Minibinder variants against UPF0102 protein OPIT5_18165

The target is OPIT5_18165, a UPF0102 protein from Verrucomicrobiota.

Target sequence: MSWWSRFRSVFARTLSPVSGGDAGERAAADHLRRKGCALIVRNWRNPRDRREEIDLVCDDGGVLVFVEVKTRAASALVPGYHTVDRKKKAILRRACRAYLDRLRPEPAHYRFDIVDVVTGAAGEIETVHHYENIPLFEARR

The starting binder has 63 residues in four helices: QPPTKEERSLIRLFYAYAGGSEQAREALRELYGEKENREFFRRFFEKYPEYRSIERELKRLVQ

Modelled complex:
């Protein structure tokens, strides 16, 4: 039992924001943690194609969750989906597939979420909107 | 049987390791190399034989 406390230091470092990190990403990570998700990796890039990036990867009770974080001012009243067009979805799909291919075995359950972080006039975090299970993996082979 | 909290934590550590985390690599090297943990790992890989390919990697880490 006590040796498991060492695992917490690994996850704490993985989940802790780095100095000068993105405030929207930190707010999203905090939101996910409060919902009981264990953050595993942040800012993962495919070594074979650096455009293929995943903002957050977490575990939600045995479901692997890939998360795209969007940050916007409250004055920009658009849903977070407007920046996930067809080309962006293709890049995200390839990034998530590349990450899954590194896992042995591949997790039986995984999903894609968007976390939309709304900031106020002074840059403070006003609201966090969490959209679960957004379609991404529709073109599976 | 669902994974225990300890088993789930190990699986998360495997995921972080697969994602390239050096901290996860170092933690797995340390944990797998501790003889006090040998029985736990033995039971884990018996219960979850699908993760045995990772054990081969862990054995290399502790050499």
């Amino acid at each position: 039992m006590s040796w498991w406390s060492r695992f917490r230091s690994v996850f704490a470092r993985t989940l802790s924001p780095v100095s000068g990190g993105d405030a929207g990403e930190r707010a999203a990570a905090d939101h996910l943690r409060r919902k009981g998700c264990a953050l595993i990796v942040r800012n993962w890039r495919n070594p074979r194609d650096r455009r293929e990036e995943i903002d957050l990867v977490c575990d939600d009770g045995g479901v692997l969750v890939f998360v795209e974080v969007k940050t916007r001012a409250a004055s920009a009243l658009v849903p977070g989906y407007h920046t996930v067009d067809r080309k962006k979805k293709a890049i995200l799909r390839r990034a998530c597939r590349a990450y899954l291919d590194r896992l042995r075995p591949e997790p039986a359950h995984y999903r894609f979420d968007i976390v939309d972080v709304v900031t106020g006039a002074a840059g403070e975090i006003e609201t966090v909107h969490h959209y679960e299970n957004i379609p991404l993996f529709e073109a599976r082979r | 049987q669902p994974p225990t909290k300890e088993e789930r934590s190990l699986i998360r550590l495997f995921y972080a390791y697969a994602g390239g985390s050096e901290q996860a690599r170092e933690a797995l090297r340390e944990l797998y190399g501790e003889k006090e943990n040998r029985e736990f790992f033995r039971r884990f890989f018996e219960k979850y034989p699908e993760y045995r390919s990772i054990e081969r990697e862990l054995k290399r880490l502790v050499q």

The site includes the target's N-terminal helical stretch, rich in aromatics (W3, W4, F7, F11) and arginines (R6, R8, R13). It extends across strand residues A38, I40 and D59 to W44 and the segment from Y99 to P107.

All structures and outcomes here are a model's predictions, plausible but untested by experiment. Each mutant is made from the parent, the best design so far, and every swap is in the binder.

1. R8->Y/S9->L underperforms badly in silico. In the parent, S9 sits against target W4 and F7, while R8 grazes target D59. The mutant cannot be placed reliably, so neither swap can be singled out.

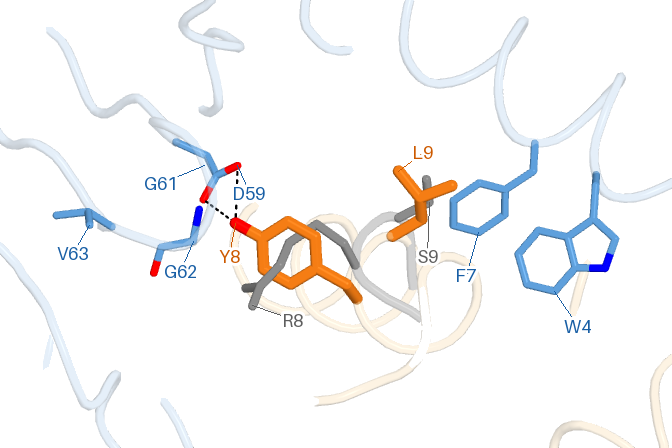
R8->Y/S9->L near target W4, F7 and D59, with old side chains gray, new ones orange and target residues blue. Here and below, any dashes link polar atoms that lie close in one sampled model; the text counts only contacts that most of the models share.

2. L13->M/E30->Q/Y51->W is less likely to bind, by the model. The parent's L13 meets target F7 and V10, E30 pairs with target R6, and Y51 rests on target P105. Neutralizing E30 may contribute, but no dependable complex emerges to show it.

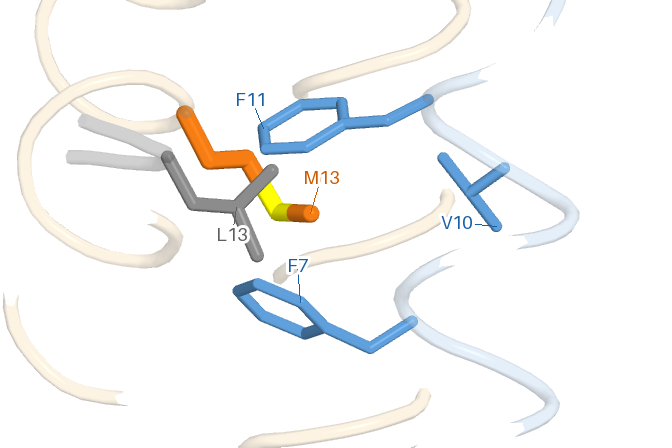
L13->M beside target F7, V10 and F11.

3. With L13->F/Q23->E/F40->Y, the modelled interaction gets weaker. F13 keeps target F7 but trades V10 for F11, which binder R12 stops touching. E23 reaches target T14, and Y40 stays on target W3. The ring at 13 may crowd its neighbor, though the swaps are not separated.

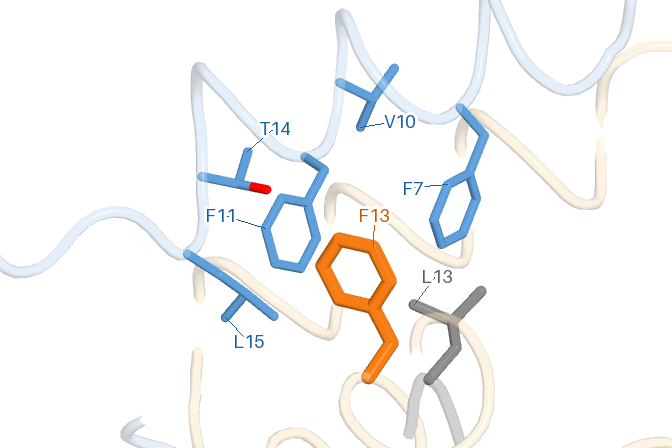
L13->F among target F7, V10 and F11.

4. E6->H/R8->K is predicted to be severely damaging. The parent's E6 lies against target W4, and lysine preserves the charge at 8. The mutant's placement is uncertain, and these modest contacts do not explain so large a loss.

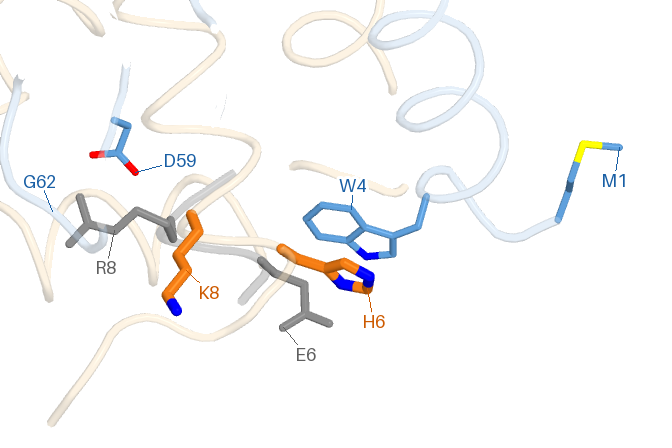
E6->H/R8->K with target W4, D59 and G62.

5. E6->Q/R8->M/L31->Y is far less likely to bind, by the model, and has no trustworthy pose. The parent's L31 nestles against target W3 and F7. Tyrosine may fit poorly there, or the charges removed from helix 1 may matter.

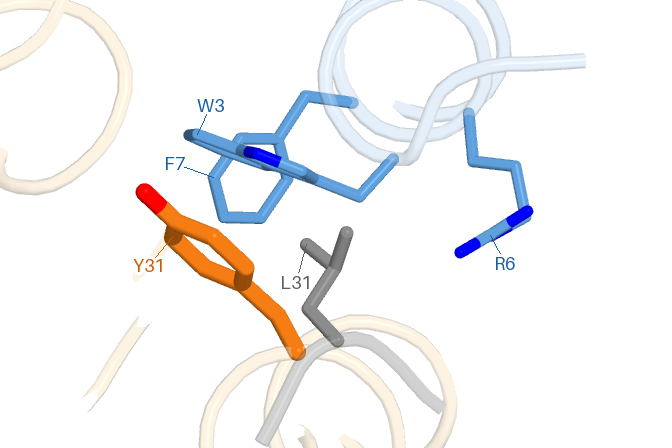
L31->Y near target W3, R6 and F7.

6. R12->N/Y15->K greatly weakens the modelled interaction. In the parent, R12 forms a salt bridge with target D59, and Y15 lies among target I40, L64, L103 and P107. Lysine's charge probably suits that nonpolar patch poorly, although no reliable structure is available to check.

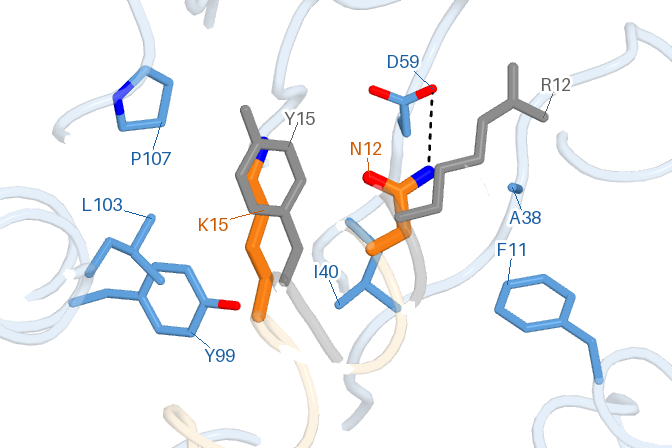
R12->N/Y15->K with target I40, D59, L103 and P107.

7. Q23->F/E34->W/F40->L underperforms by a wide margin in silico. It removes the acid that pairs with target R6 and the ring on target W3, and adds bulk near target V10 and R13. The new contacts cannot be established.

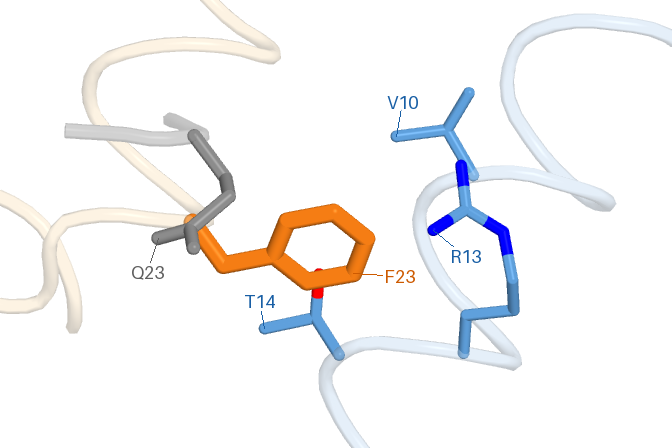
Q23->F beside target V10, R13 and T14.

8. The model rates A27->Y/E34->W much less likely to bind and settles on no pose. Tyrosine may be too large where A27 meets target V10. As in mutant 7, W34 cannot form the salt bridge to target R6, but neither mutant isolates that swap.

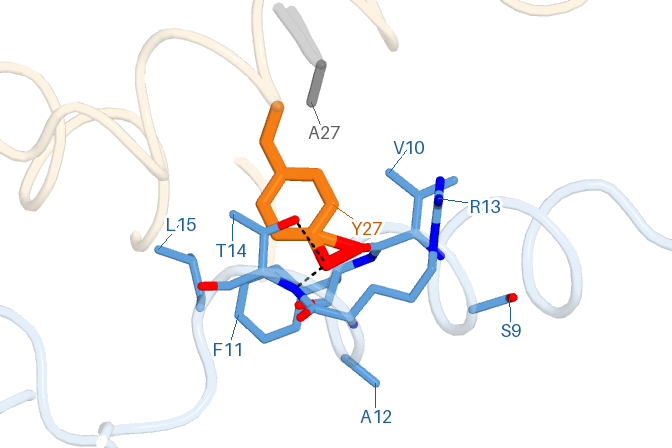
A27->Y near target V10, R13 and T14.

9. E6->Y/L13->I is predicted to be tolerated, with no clear gain, so the parent stays. Y6 retains target W4, and I13 shifts from target F7 and V10 to F11 and T14. Target F7 also loses binder S9 and gains binder F40, suggesting a roughly even exchange.

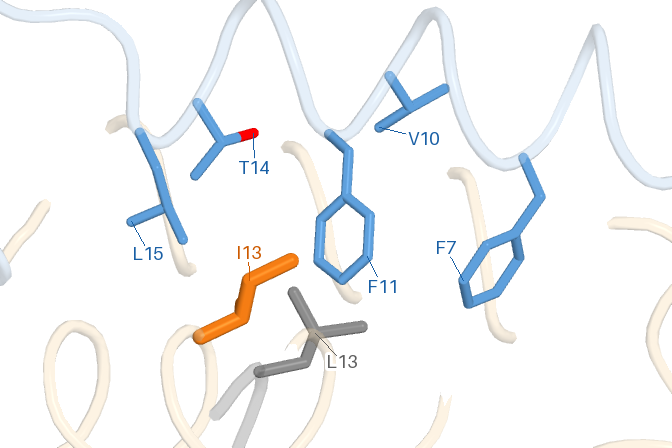
L13->I among target F7, V10, F11 and T14.

10. E6->L/E7->D performs about like the parent in silico and is not kept. L6 extends from target W4 onto F7 and F11, while binder A27 loses target V10. Neither acid at 7 makes a steady contact.

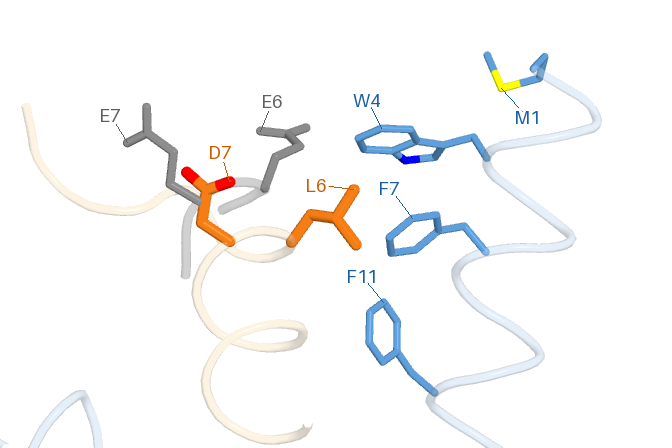
E6->L/E7->D with target W4, F7 and F11.

11. E6->D/F40->D/E57->D outperforms the parent in silico and replaces it. D6 keeps target W4 and adds a salt bridge to target R8, D40 still touches target W3, and D57 has no steady partner. Binder E7 also gains target W4. The shorter acid at 6 may place its charge better, but the credit belongs to the set.

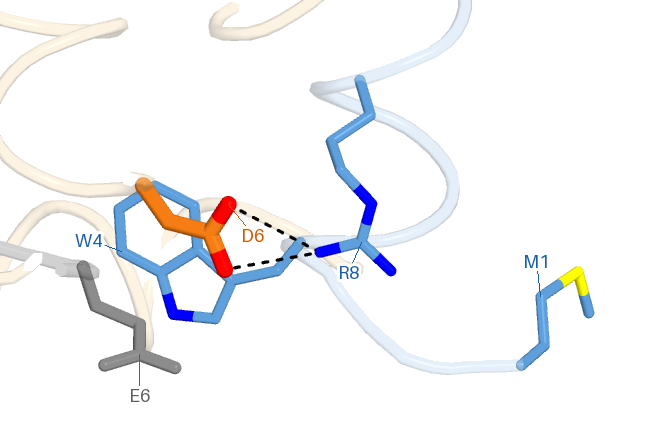
E6->D beside target W4 and R8.

12. With R12->T/G19->S, the modelled interaction gets much stronger, and this mutant becomes the parent. T12 touches only target I40, giving up the salt bridge to target D59. S19 keeps the backbone hydrogen bond to target W44 and adds packing and a hydrogen bond with target Y99, which loses its bond to binder Y15. Serine's hydroxyl plausibly helps, though it is not tested alone.

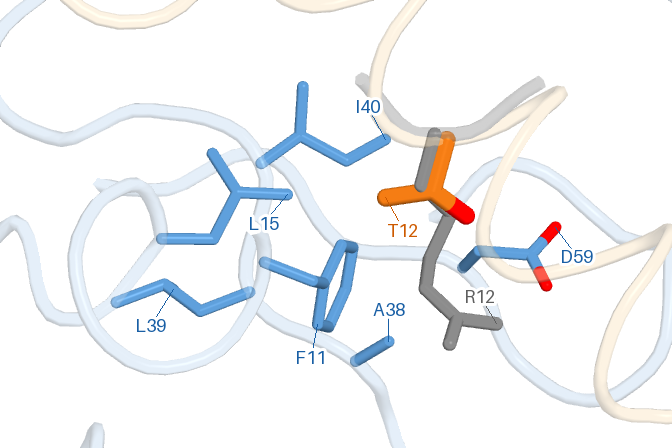
R12->T near target A38, I40 and D59.

13. E30->I/D40->N/E50->W is predicted to be highly damaging. The parent's E30 brushes target R13, D40 touches target W3, and E50 touches target P105. Removing these acids may reduce attraction to an arginine-rich site, a guess in the absence of a credible pose.

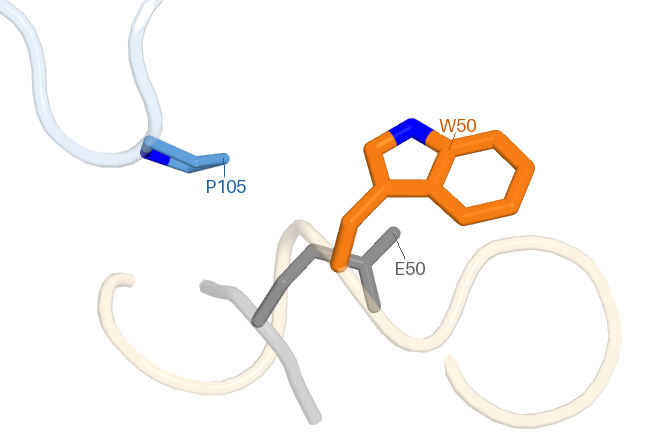
E50->W beside target P105.

14. R8->K/F41->W/Y51->E underperforms sharply in silico, leaving its placement unresolved. The parent's R8 now lies along target D59, G61 and G62, with F41 on target W3 and Y51 on target P105. Glutamate is probably a poor substitute for a ring against proline, but any of the swaps could be responsible.

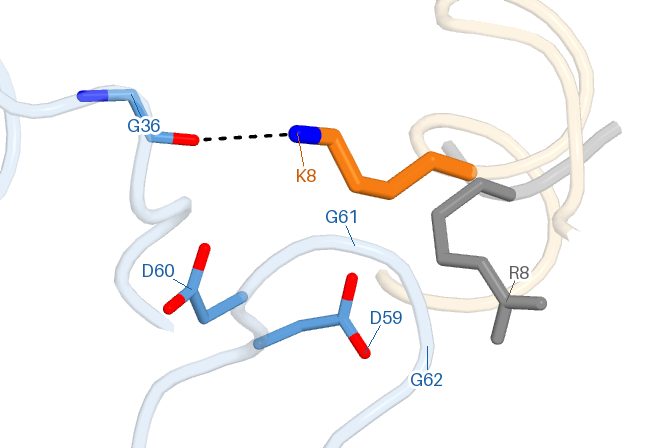
R8->K with target D59, G61 and G62.

15. S9->Y/A18->Q/D40->F is far less likely to bind, by the model. Q18 adds a hydrogen bond to the backbone of target R104, and F40 gains target F7, which Y9 leaves for target R8. Binder E7 and L10 lose target W4, and binder D57 loses a salt bridge the parent makes to target R104. The added bulk may shift the binder.

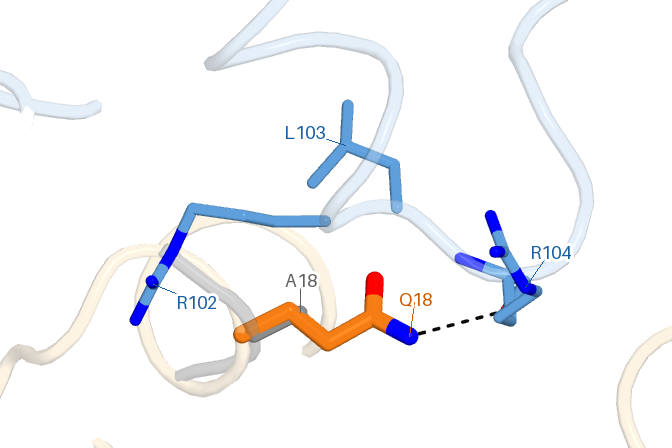
A18->Q beside target R102, L103 and R104.

16. T12->R/I54->Y is predicted to be advantageous and is carried forward. R12 restores the salt bridge to target D59 and lies across target L15, A38 and I40. Whereas I54 hardly reaches target R104, Y54 rests against it and hydrogen-bonds to its backbone, and binder S53 bonds to that residue too. Gains accompany both removing and restoring R12, so the partner swaps may matter more.

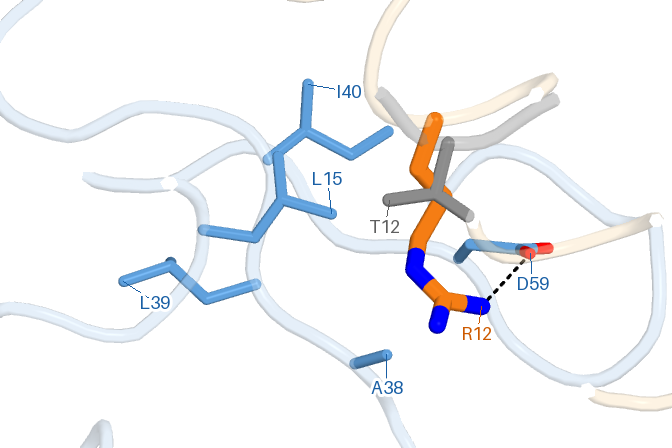
T12->R among target L15, A38, I40 and D59.

17. R8->H/Y15->V makes the modelled interaction much weaker. H8 hydrogen-bonds to target D59, but V15 loses target P107 while keeping I40 and L103, and binder E34 loses its salt bridge to target R6. Valine may be too short to span the patch that tyrosine covers.

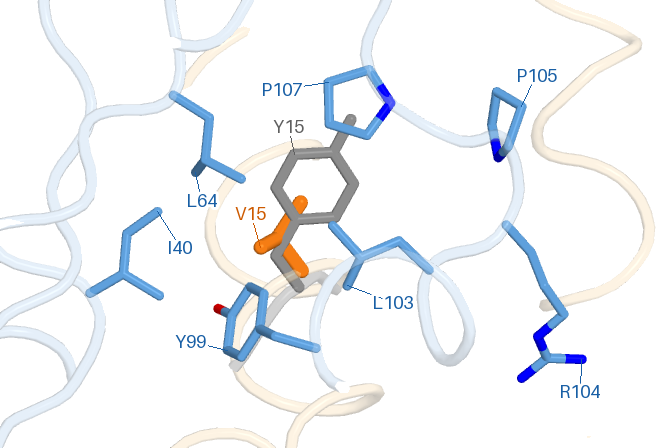
Y15->V with target I40, L103 and P107.

18. D6->L/A24->L underperforms in silico. L6 touches target W3 and W4, and L24 closes on target T14. However, the salt bridge to target R8 disappears, binder E7 leaves target W4, and binder R8 leaves target D59. Leucine is tolerated in place of E6 in mutant 10, so any cost at 6 may reflect losing aspartate's charge pairing.

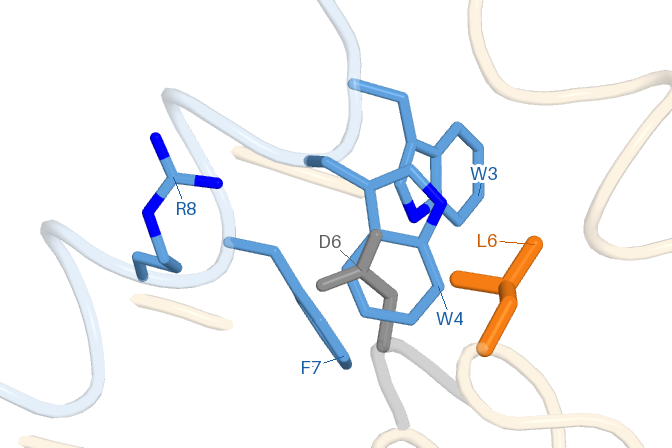
D6->L near target W3, W4 and R8.

Mutant 16 is the best overall and far outperforms the start in silico, differing from it by E6->D/G19->S/F40->D/I54->Y/E57->D.

Final sequence: QPPTKDERSLIRLFYAYASGSEQAREALRELYGEKENREDFRRFFEKYPEYRSYERDLKRLVQ

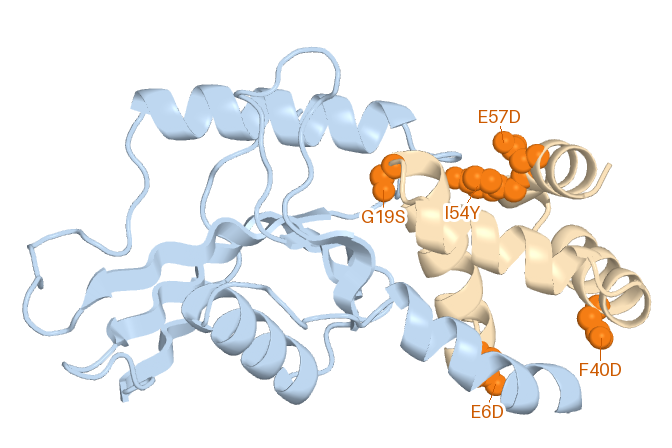
The final complex, with the target pale blue, the binder pale orange and side chains that differ from the start as orange spheres.

The predictions favor an interface carried by binder helix 1. It places aspartate at 6 against target W4 and R8, a small residue at 9, an aliphatic one at 13, and tyrosine at 15 across target I40, L103 and P107. Serine at 19 meets target W44 and Y99. Arginines at 8 and 12 face target D59, though threonine at 12 also appears in a favored design.

Around this core, the favored design has A27 and L31 against the target's N-terminal helix, D40 by target W3, and tyrosines at 51 and 54 on target P105 and R104. Acids at 30, 34, 36 and 57 pair with target arginines. The predictions argue against stripping the binder's acids, replacing its R8 or Y15, or putting large rings at 9, 13, 27 or 31. Because every mutant combines swaps, each single-position preference remains an inference.